# Designing an antibody Fv against a HicA family toxin

The target was an addiction module toxin of the HicA family from an Actinomycetes bacterium, possibly a single domain of it.

Target sequence: MVDPRFPSMKAKQLRRVIDRLGYVRARKGSGSHQTLKAPGRPTIVWAHHDGATLAPGLVHAVLCKQIGLDVEEALALLSKKGR

Starting Fv: VH: DVQLQESGPSLVKPSQTLSLTCSVTGDSVTSNFWSWIRKFPGNRLEYMGFVNPSGNAEYNPSLKSRISITRDTSKNQYYLDLNSVTTEDTATYYCANNPLRYWGQGTLVTVSA VL: DIVLTQSPATLSVTPGNSVSLSCRASQSSTSLPHWYQQKSHESPRLLIKYTFMRNSGIPSRFSGSGSGTDFTLSINSVETEDFGMYFCQQNGPLTMTFGGGTKLEIK

Predicted complex (target, then binder):
Amino acid sequence: MVDPRFPSMKAKQLRRVIDRLGYVRARKGSGSHQTLKAPGRPTIVWAHHDGATLAPGLVHAVLCKQIGLDVEEALALLSKKGR
Amino acid sequence: DVQLQESGPSLVKPSQTLSLTCSVTGDSVTSNFWSWIRKFPGNRLEYMGFVNPSGNAEYNPSLKSRISITRDTSKNQYYLDLNSVTTEDTATYYCANNPLRYWGQGTLVTVSA
Amino acid sequence: DIVLTQSPATLSVTPGNSVSLSCRASQSSTSLPHWYQQKSHESPRLLIKYTFMRNSGIPSRFSGSGSGTDFTLSINSVETEDFGMYFCQQNGPLTMTFGGGTKLEIK
């Protein structure tokens, strides 16, 4: 269920939030897919170009379902202060 | 409601293996990432490594091949083994979940001849 | 790897006054640091996540700010239960790292 407070956003904006969680590219590779790792967090695969617009449901799924943030934590990181 | 408790010897001789257990209640060791951290005399904290929900571990490079973090899902426990200890490994050892929100009480391990 | 330098090492304050604790990273990182409190004979307590986000149950007198390499923990109107050690922590490229700590003590 998508919390209605989740916004759509450009992939570049969501990527900055992911980076602020401590994710780094796991190894230098070719192609459009990047493996991102952070100590103590699930590995994720990032395949979005910076200009892609991500729907609210995808933003929620990445932060809360894949990465496992609670909703309030995710929303705080998405705010202007967290960006 | 997550609780962690460290257990193991308080005294270990140099060159031996330091082995500690973290017992977890209120959550499953298969449901999170579980860490070991130590605090040296003089209040310096060092992150040692973690074990993930699939049972794979990653370690602080400074500990290289000396460290092993494993788990036992049937006992809901995870473990630290630190090989070839020296007096410089004397510290208070903590287990914690990620992102380091719940910590055990800590156990002091002294490495002394 | 990232070295976190905390200053001052010791900060003496009269209860009721406000203080700021500094954490400086040796290089810029995109990850946002966290702050922990540790009182004598206790485990570390997570105070602030991601530079600015108070952990559940943390009083509003605690706040965090900063960016780049310079980060600050502020405590408005320090209370007697606030005395103890404060550590910052950041994910580096190789591992999580902690600052050396600031001891907050009664003046």

All structures and outcomes here were computed by a model, and nothing was measured at the bench.

## Trial 1: H:F50 and H:N98

F to T at position H:50, together with N to L at position H:98, left predicted affinity about level with the starting design, which remained the incumbent. (H: and L: mark the binder's heavy and light chains, each numbered sequentially; unprefixed residues are the target's.) H:F50, in CDR-H2, had rested against the loop residues P39 and G40. Threonine made no steady contact, and the salt bridge from H:E58 to K37 also disappeared. In CDR-H3, leucine met G40 as asparagine had. The contacts did not explain why the losses were tolerated.

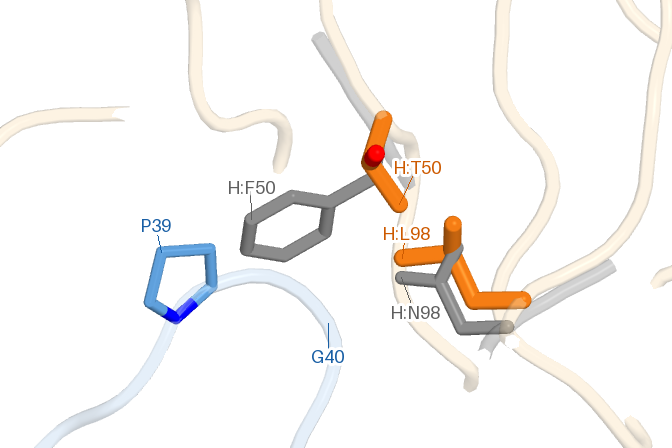
F to T at position H:50 and N to L at position H:98 beside P39 and G40, with old side chains gray, new ones orange and target residues blue. The close-ups each come from a single predicted structure, whose polar contacts are dashed; the discussion ignores those that don't recur across predictions.

## Trial 2: L:F52

F to V at position L:52 ranked lower than the incumbent. This CDR-L2 ring had lain against A76, K81 and G82, near the target's C-terminus. The variant could not be placed reliably, so its contacts were unknown, but a short, branched valine may have been unable to cover that surface.

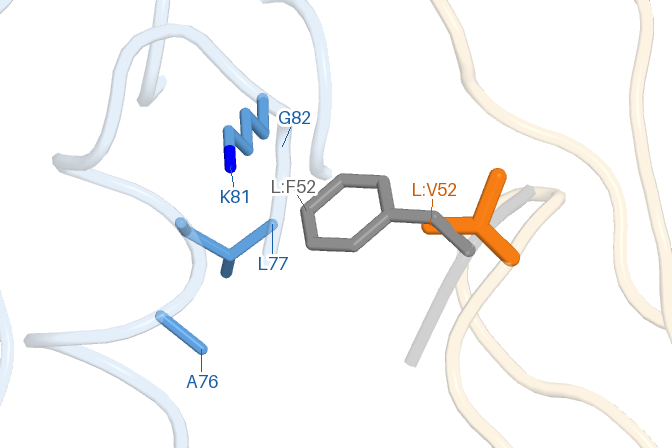
F to V at position L:52, with A76, L77, K81 and G82.

## Trial 3: L:Y50 and L:M96

With Y to L at position L:50 and M to I at position L:96, computed binding went down. The CDR-L2 tyrosine had packed against L21, E73 and L77 while hydrogen-bonding to R41 and E73, and the CDR-L3 methionine had touched P39. No trustworthy complex emerged. Leucine's side chain cannot make those hydrogen bonds, a plausible cost, although neither substitution was tested alone.

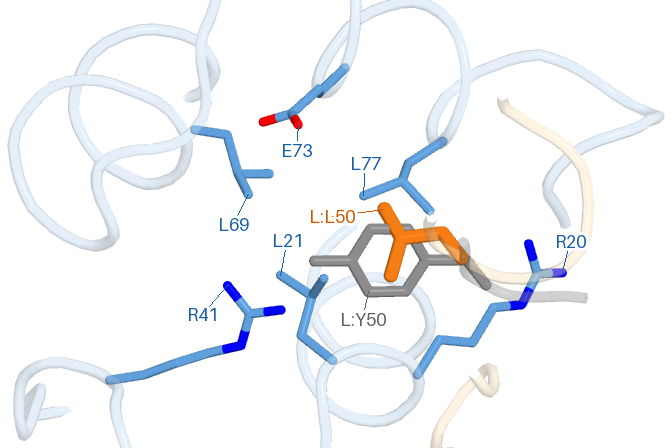
Y to L at position L:50 among L21, R41, E73 and L77.

## Trial 4: L:S31 and L:F52

Combining S to D at position L:31 with F to Y at position L:52 was predicted to weaken binding greatly. The CDR-L1 serine had grazed D19, R20 and G22, and the variant's binding geometry was uncertain. Aspartate might have been repelled by D19, or the added hydroxyl might have fitted poorly near A76 and K81; the two effects could not be separated.

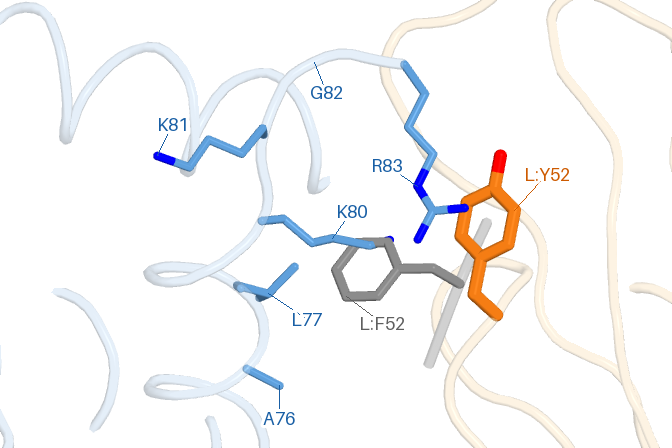
F to Y at position L:52 near A76, L77 and K80 through R83.

## Trial 5: L:Y50

Predicted affinity was far lower after Y to D at position L:50, and the model found no dependable placement. Aspartate removed the ring from L21 and L77 and would have brought a negative charge toward E73. Along with trial 3, this suggested that the site favored tyrosine's combination of a broad hydrophobic face and a polar tip.

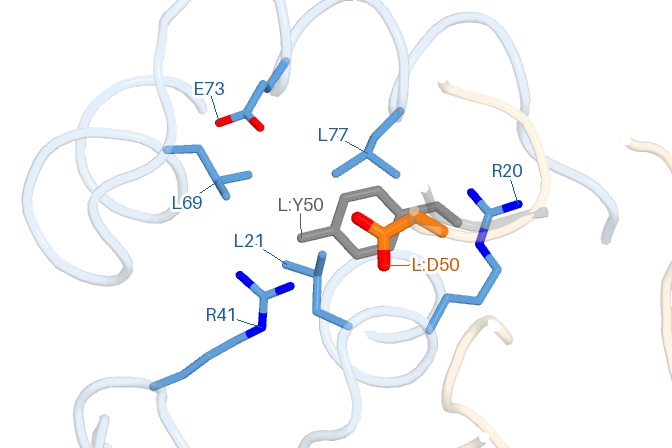
Y to D at position L:50, with L21, R41, E73 and L77.

## Trial 6: L:F52

F to E at position L:52 sent computed binding sharply down. The new contacts could not be established. Glutamate might have seemed a natural partner for K81, but the ring's nonpolar contact with that residue, A76 and G82 probably mattered more than a possible charge pair.

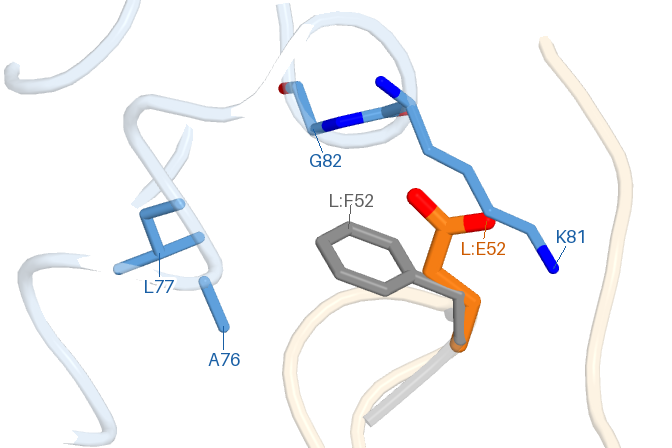
F to E at position L:52, overlaid on the earlier design's pose, beside A76, L77, K81 and G82.

## Trial 7: L:N91

N to S at position L:91 ranked higher, and the variant became the incumbent. Asparagine in CDR-L3 had pressed against G22 and P39, whereas serine only brushed these and L21. With no new interaction to account for the gain, a smaller side chain may simply have let the surfaces settle together more comfortably.

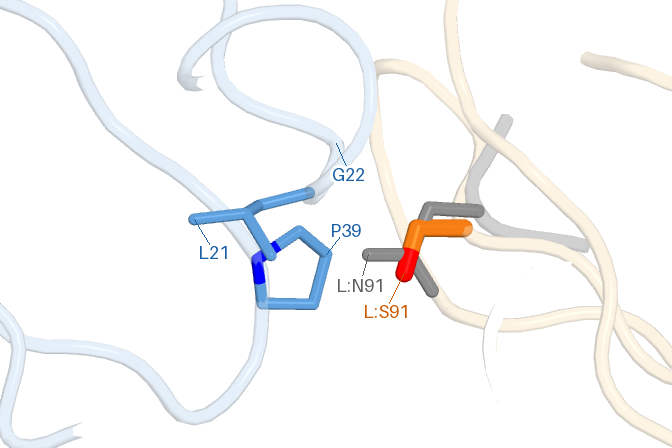
N to S at position L:91 near L21, G22 and P39.

## Trial 8: L:F52

After F to Q at position L:52, predicted affinity was much lower. In the incumbent the ring only skimmed K81 and G82, and the variant had no reliable bound structure, so contacts hardly explained a loss this large. Because glutamine is neutral, the shared problem with valine and glutamate was more likely the missing phenylalanine than charge.

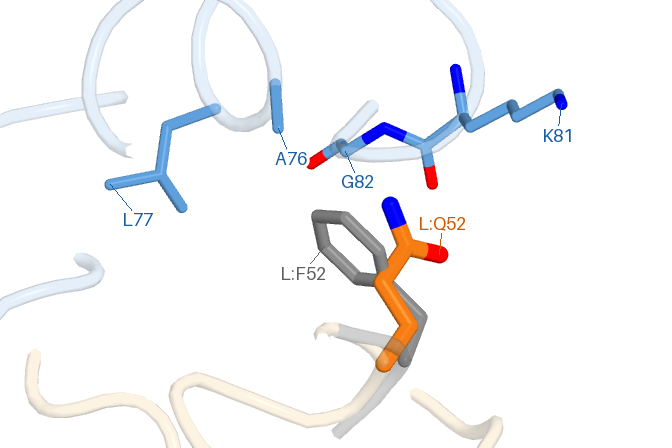
F to Q at position L:52, superimposed on the earlier design's pose, with A76, L77, K81 and G82.

## Trial 9: H:F33

With F to P at position H:33, the modelled interface improved, and the substitution was carried forward. Proline in CDR-H1 covered the same G40, R41 and P42 as phenylalanine. Around it, the hydrogen bond to the G40 backbone passed from H:N98 to the framework residue H:Y47, and H:P99 came against R41. The compact, rigid ring may have allowed this target loop to seat better.

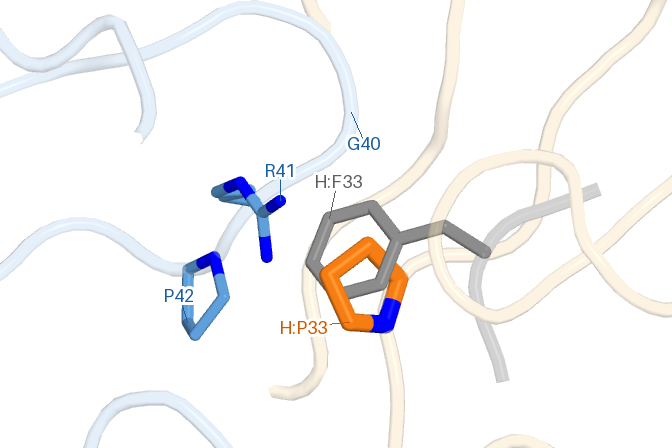
F to P at position H:33 beside G40, R41 and P42.

## Trial 10: L:S31 and L:L32

S to R at position L:31, paired with L to Y at position L:32, was predicted to weaken binding. Arginine reached G22 and tyrosine still lay against R20, but the main-chain hydrogen bond between L:32 and R20 was gone. L:T30 also lost its packing against D19 and its hydrogen bond to that residue's backbone. Together, the bulkier side chains probably displaced CDR-L1.

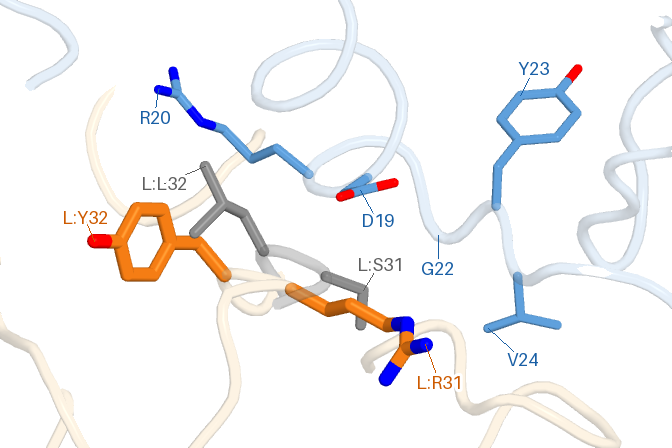
S to R at position L:31 and L to Y at position L:32, near D19, R20 and G22.

## Trial 11: L:S91

S to A at position L:91 left computed binding essentially unchanged, so serine stayed. Alanine made firmer contact with P39, while the G40 hydrogen bond reverted from H:Y47 to H:N98 and H:P99 left R41. The tie suggested that small size mattered more here than serine's hydroxyl.

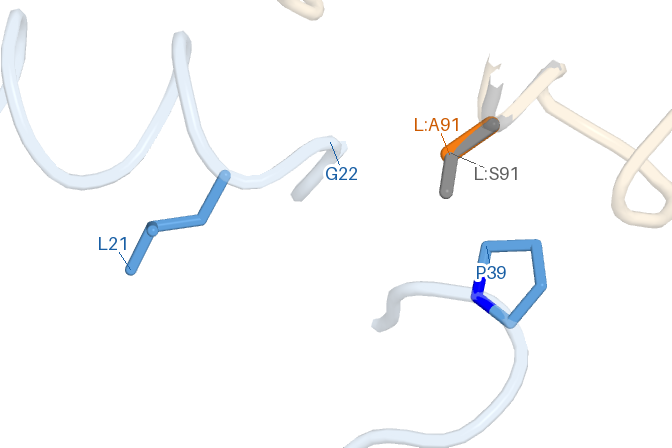
S to A at position L:91, with L21, G22 and P39.

## Trial 12: H:E58

E to W at position H:58 ranked far lower. The CDR-H2 glutamate had lain along K37 and formed a salt bridge with it; the tryptophan variant gave no credible docking. Lost charge pairing may have contributed, but that bridge had vanished without a net penalty in trial 1, so the indole's bulk was also suspect.

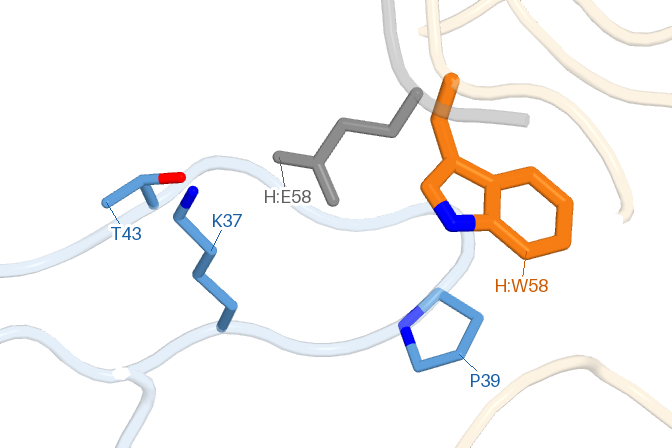
E to W at position H:58 near K37, P39 and T43.

## Trial 13: L:T95

T to L at position L:95 gave lower predicted affinity. Both side chains made only glancing contact with P39, leaving the result unexplained, though an effect on the shape of CDR-L3 was possible.

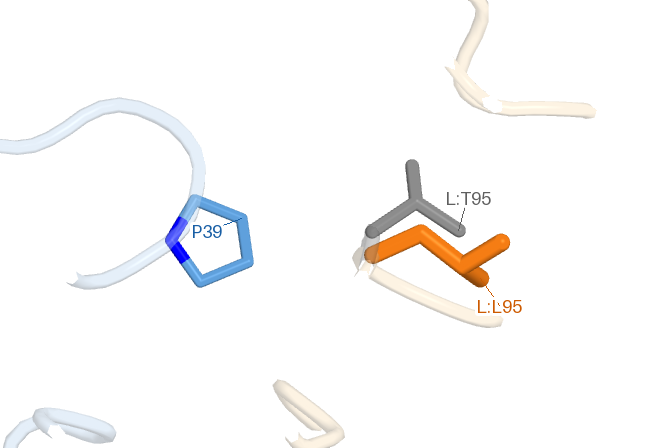
T to L at position L:95 beside P39.

## Trial 14: H:P33

With P to H at position H:33, the modelled interface deteriorated. Histidine kept the contacts with G40, R41 and P42 and added a hydrogen bond to the R41 backbone, while L:F52 closed onto K81 and G82. However, H:P99 left R41, and H:N98 replaced H:Y47 at G40. Histidine thus resembled the original phenylalanine, hinting that both larger rings seated the loop less well than proline.

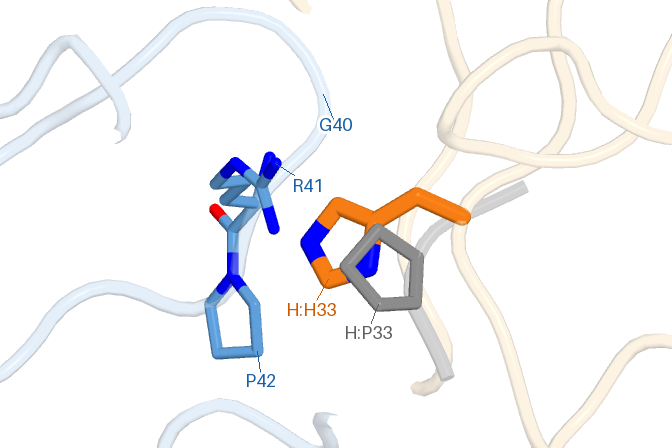
P to H at position H:33, with G40, R41 and P42.

## Trial 15: H:F50

F to D at position H:50 drove computed binding down steeply. Aspartate touched G40 and hydrogen-bonded to its backbone, as did H:N98, and L:F52 gained contact with G82. Yet the packing against P39 was lost, as was that of H:P99 against R41. Since threonine had been tolerated in the pair from trial 1, burying a charge was a likelier cause than losing the ring alone.

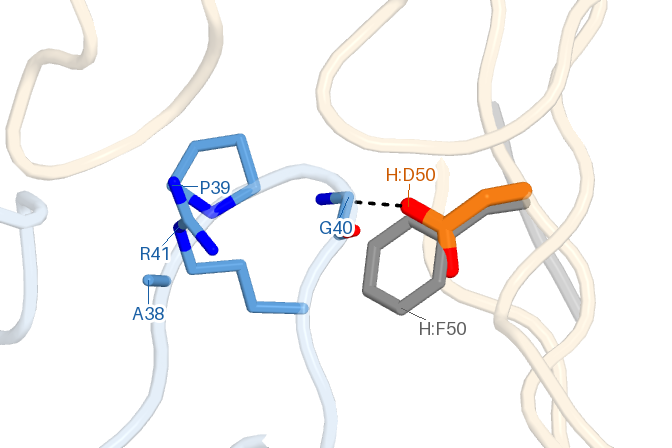
F to D at position H:50 beside A38, P39, G40 and R41.

## Trial 16: H:N98 and L:S31

N to D at position H:98, with S to A at position L:31, was predicted to strengthen binding, and both were kept. Alanine grazed D19, R20 and G22 just as serine had, and L:P93 gained contact with V24. Asparagine had brushed G68, whereas aspartate sat near D70 and E73, where repulsion would be expected. The contacts therefore offered little explanation, and neither substitution could be credited alone.

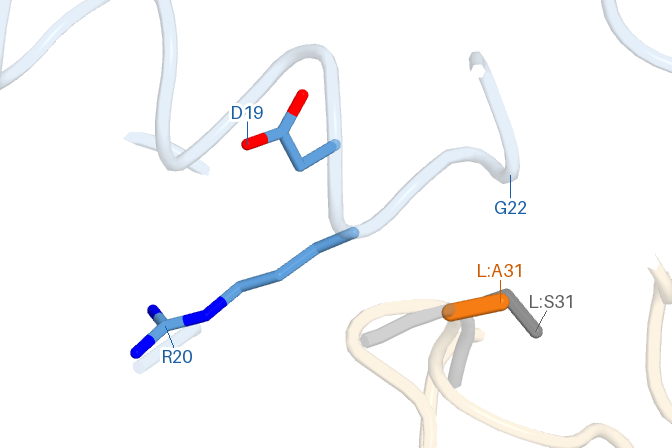
S to A at position L:31 near D19, R20 and G22.

## The final design

The best design came from trial 16 and ranked far higher than the start. It carried H:P33, H:D98, L:A31 and L:S91, and its interface was predicted with confidence.

Final Fv: VH: DVQLQESGPSLVKPSQTLSLTCSVTGDSVTSNPWSWIRKFPGNRLEYMGFVNPSGNAEYNPSLKSRISITRDTSKNQYYLDLNSVTTEDTATYYCANDPLRYWGQGTLVTVSA VL: DIVLTQSPATLSVTPGNSVSLSCRASQSSTALPHWYQQKSHESPRLLIKYTFMRNSGIPSRFSGSGSGTDFTLSINSVETEDFGMYFCQQSGPLTMTFGGGTKLEIK

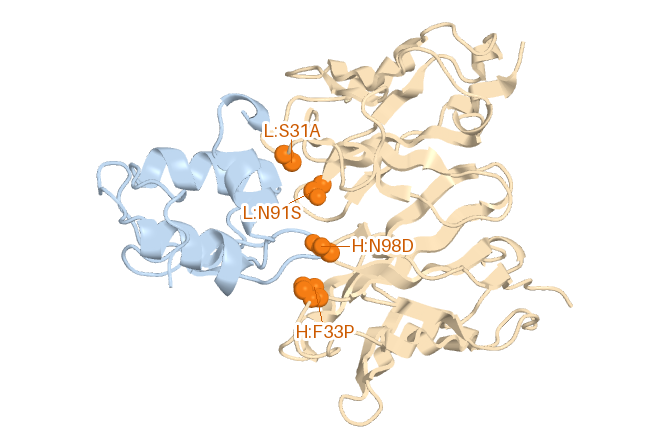
The whole final complex, with the target pale blue, the binder pale orange and side chains that differ from the start as orange spheres.

## What this target wanted from a binder

Against the target's helices, the predictions favored keeping the CDR-L2 aromatics: L:Y50 for packing and hydrogen bonds to R41 and E73, and L:F52, which ended up against R83. Beside them, L:M53 supplied hydrophobic contact and L:K49 paired with E73. CDR-L1 held the backbone of D19 and R20 through L:T30 and L:L32, and fared best with a small residue between them.

Around the loop from P39 to P42, the model preferred compact proline at H:33, serine or alanine at L:91, and an uncharged side chain such as phenylalanine at H:50. H:Y47, H:P99 and L:M96 completed that cradle, while H:E58 and H:R101 formed salt bridges with K37 and D70, respectively.

The predictions argued against acidic residues at L:50, L:52 and H:50, and against added bulk at H:58, L:95, or L:31 and L:32 together. New hydrogen bonds at H:33 and H:50 accompanied lower predicted affinity, so fit around this loop appeared to matter more than an extra polar contact.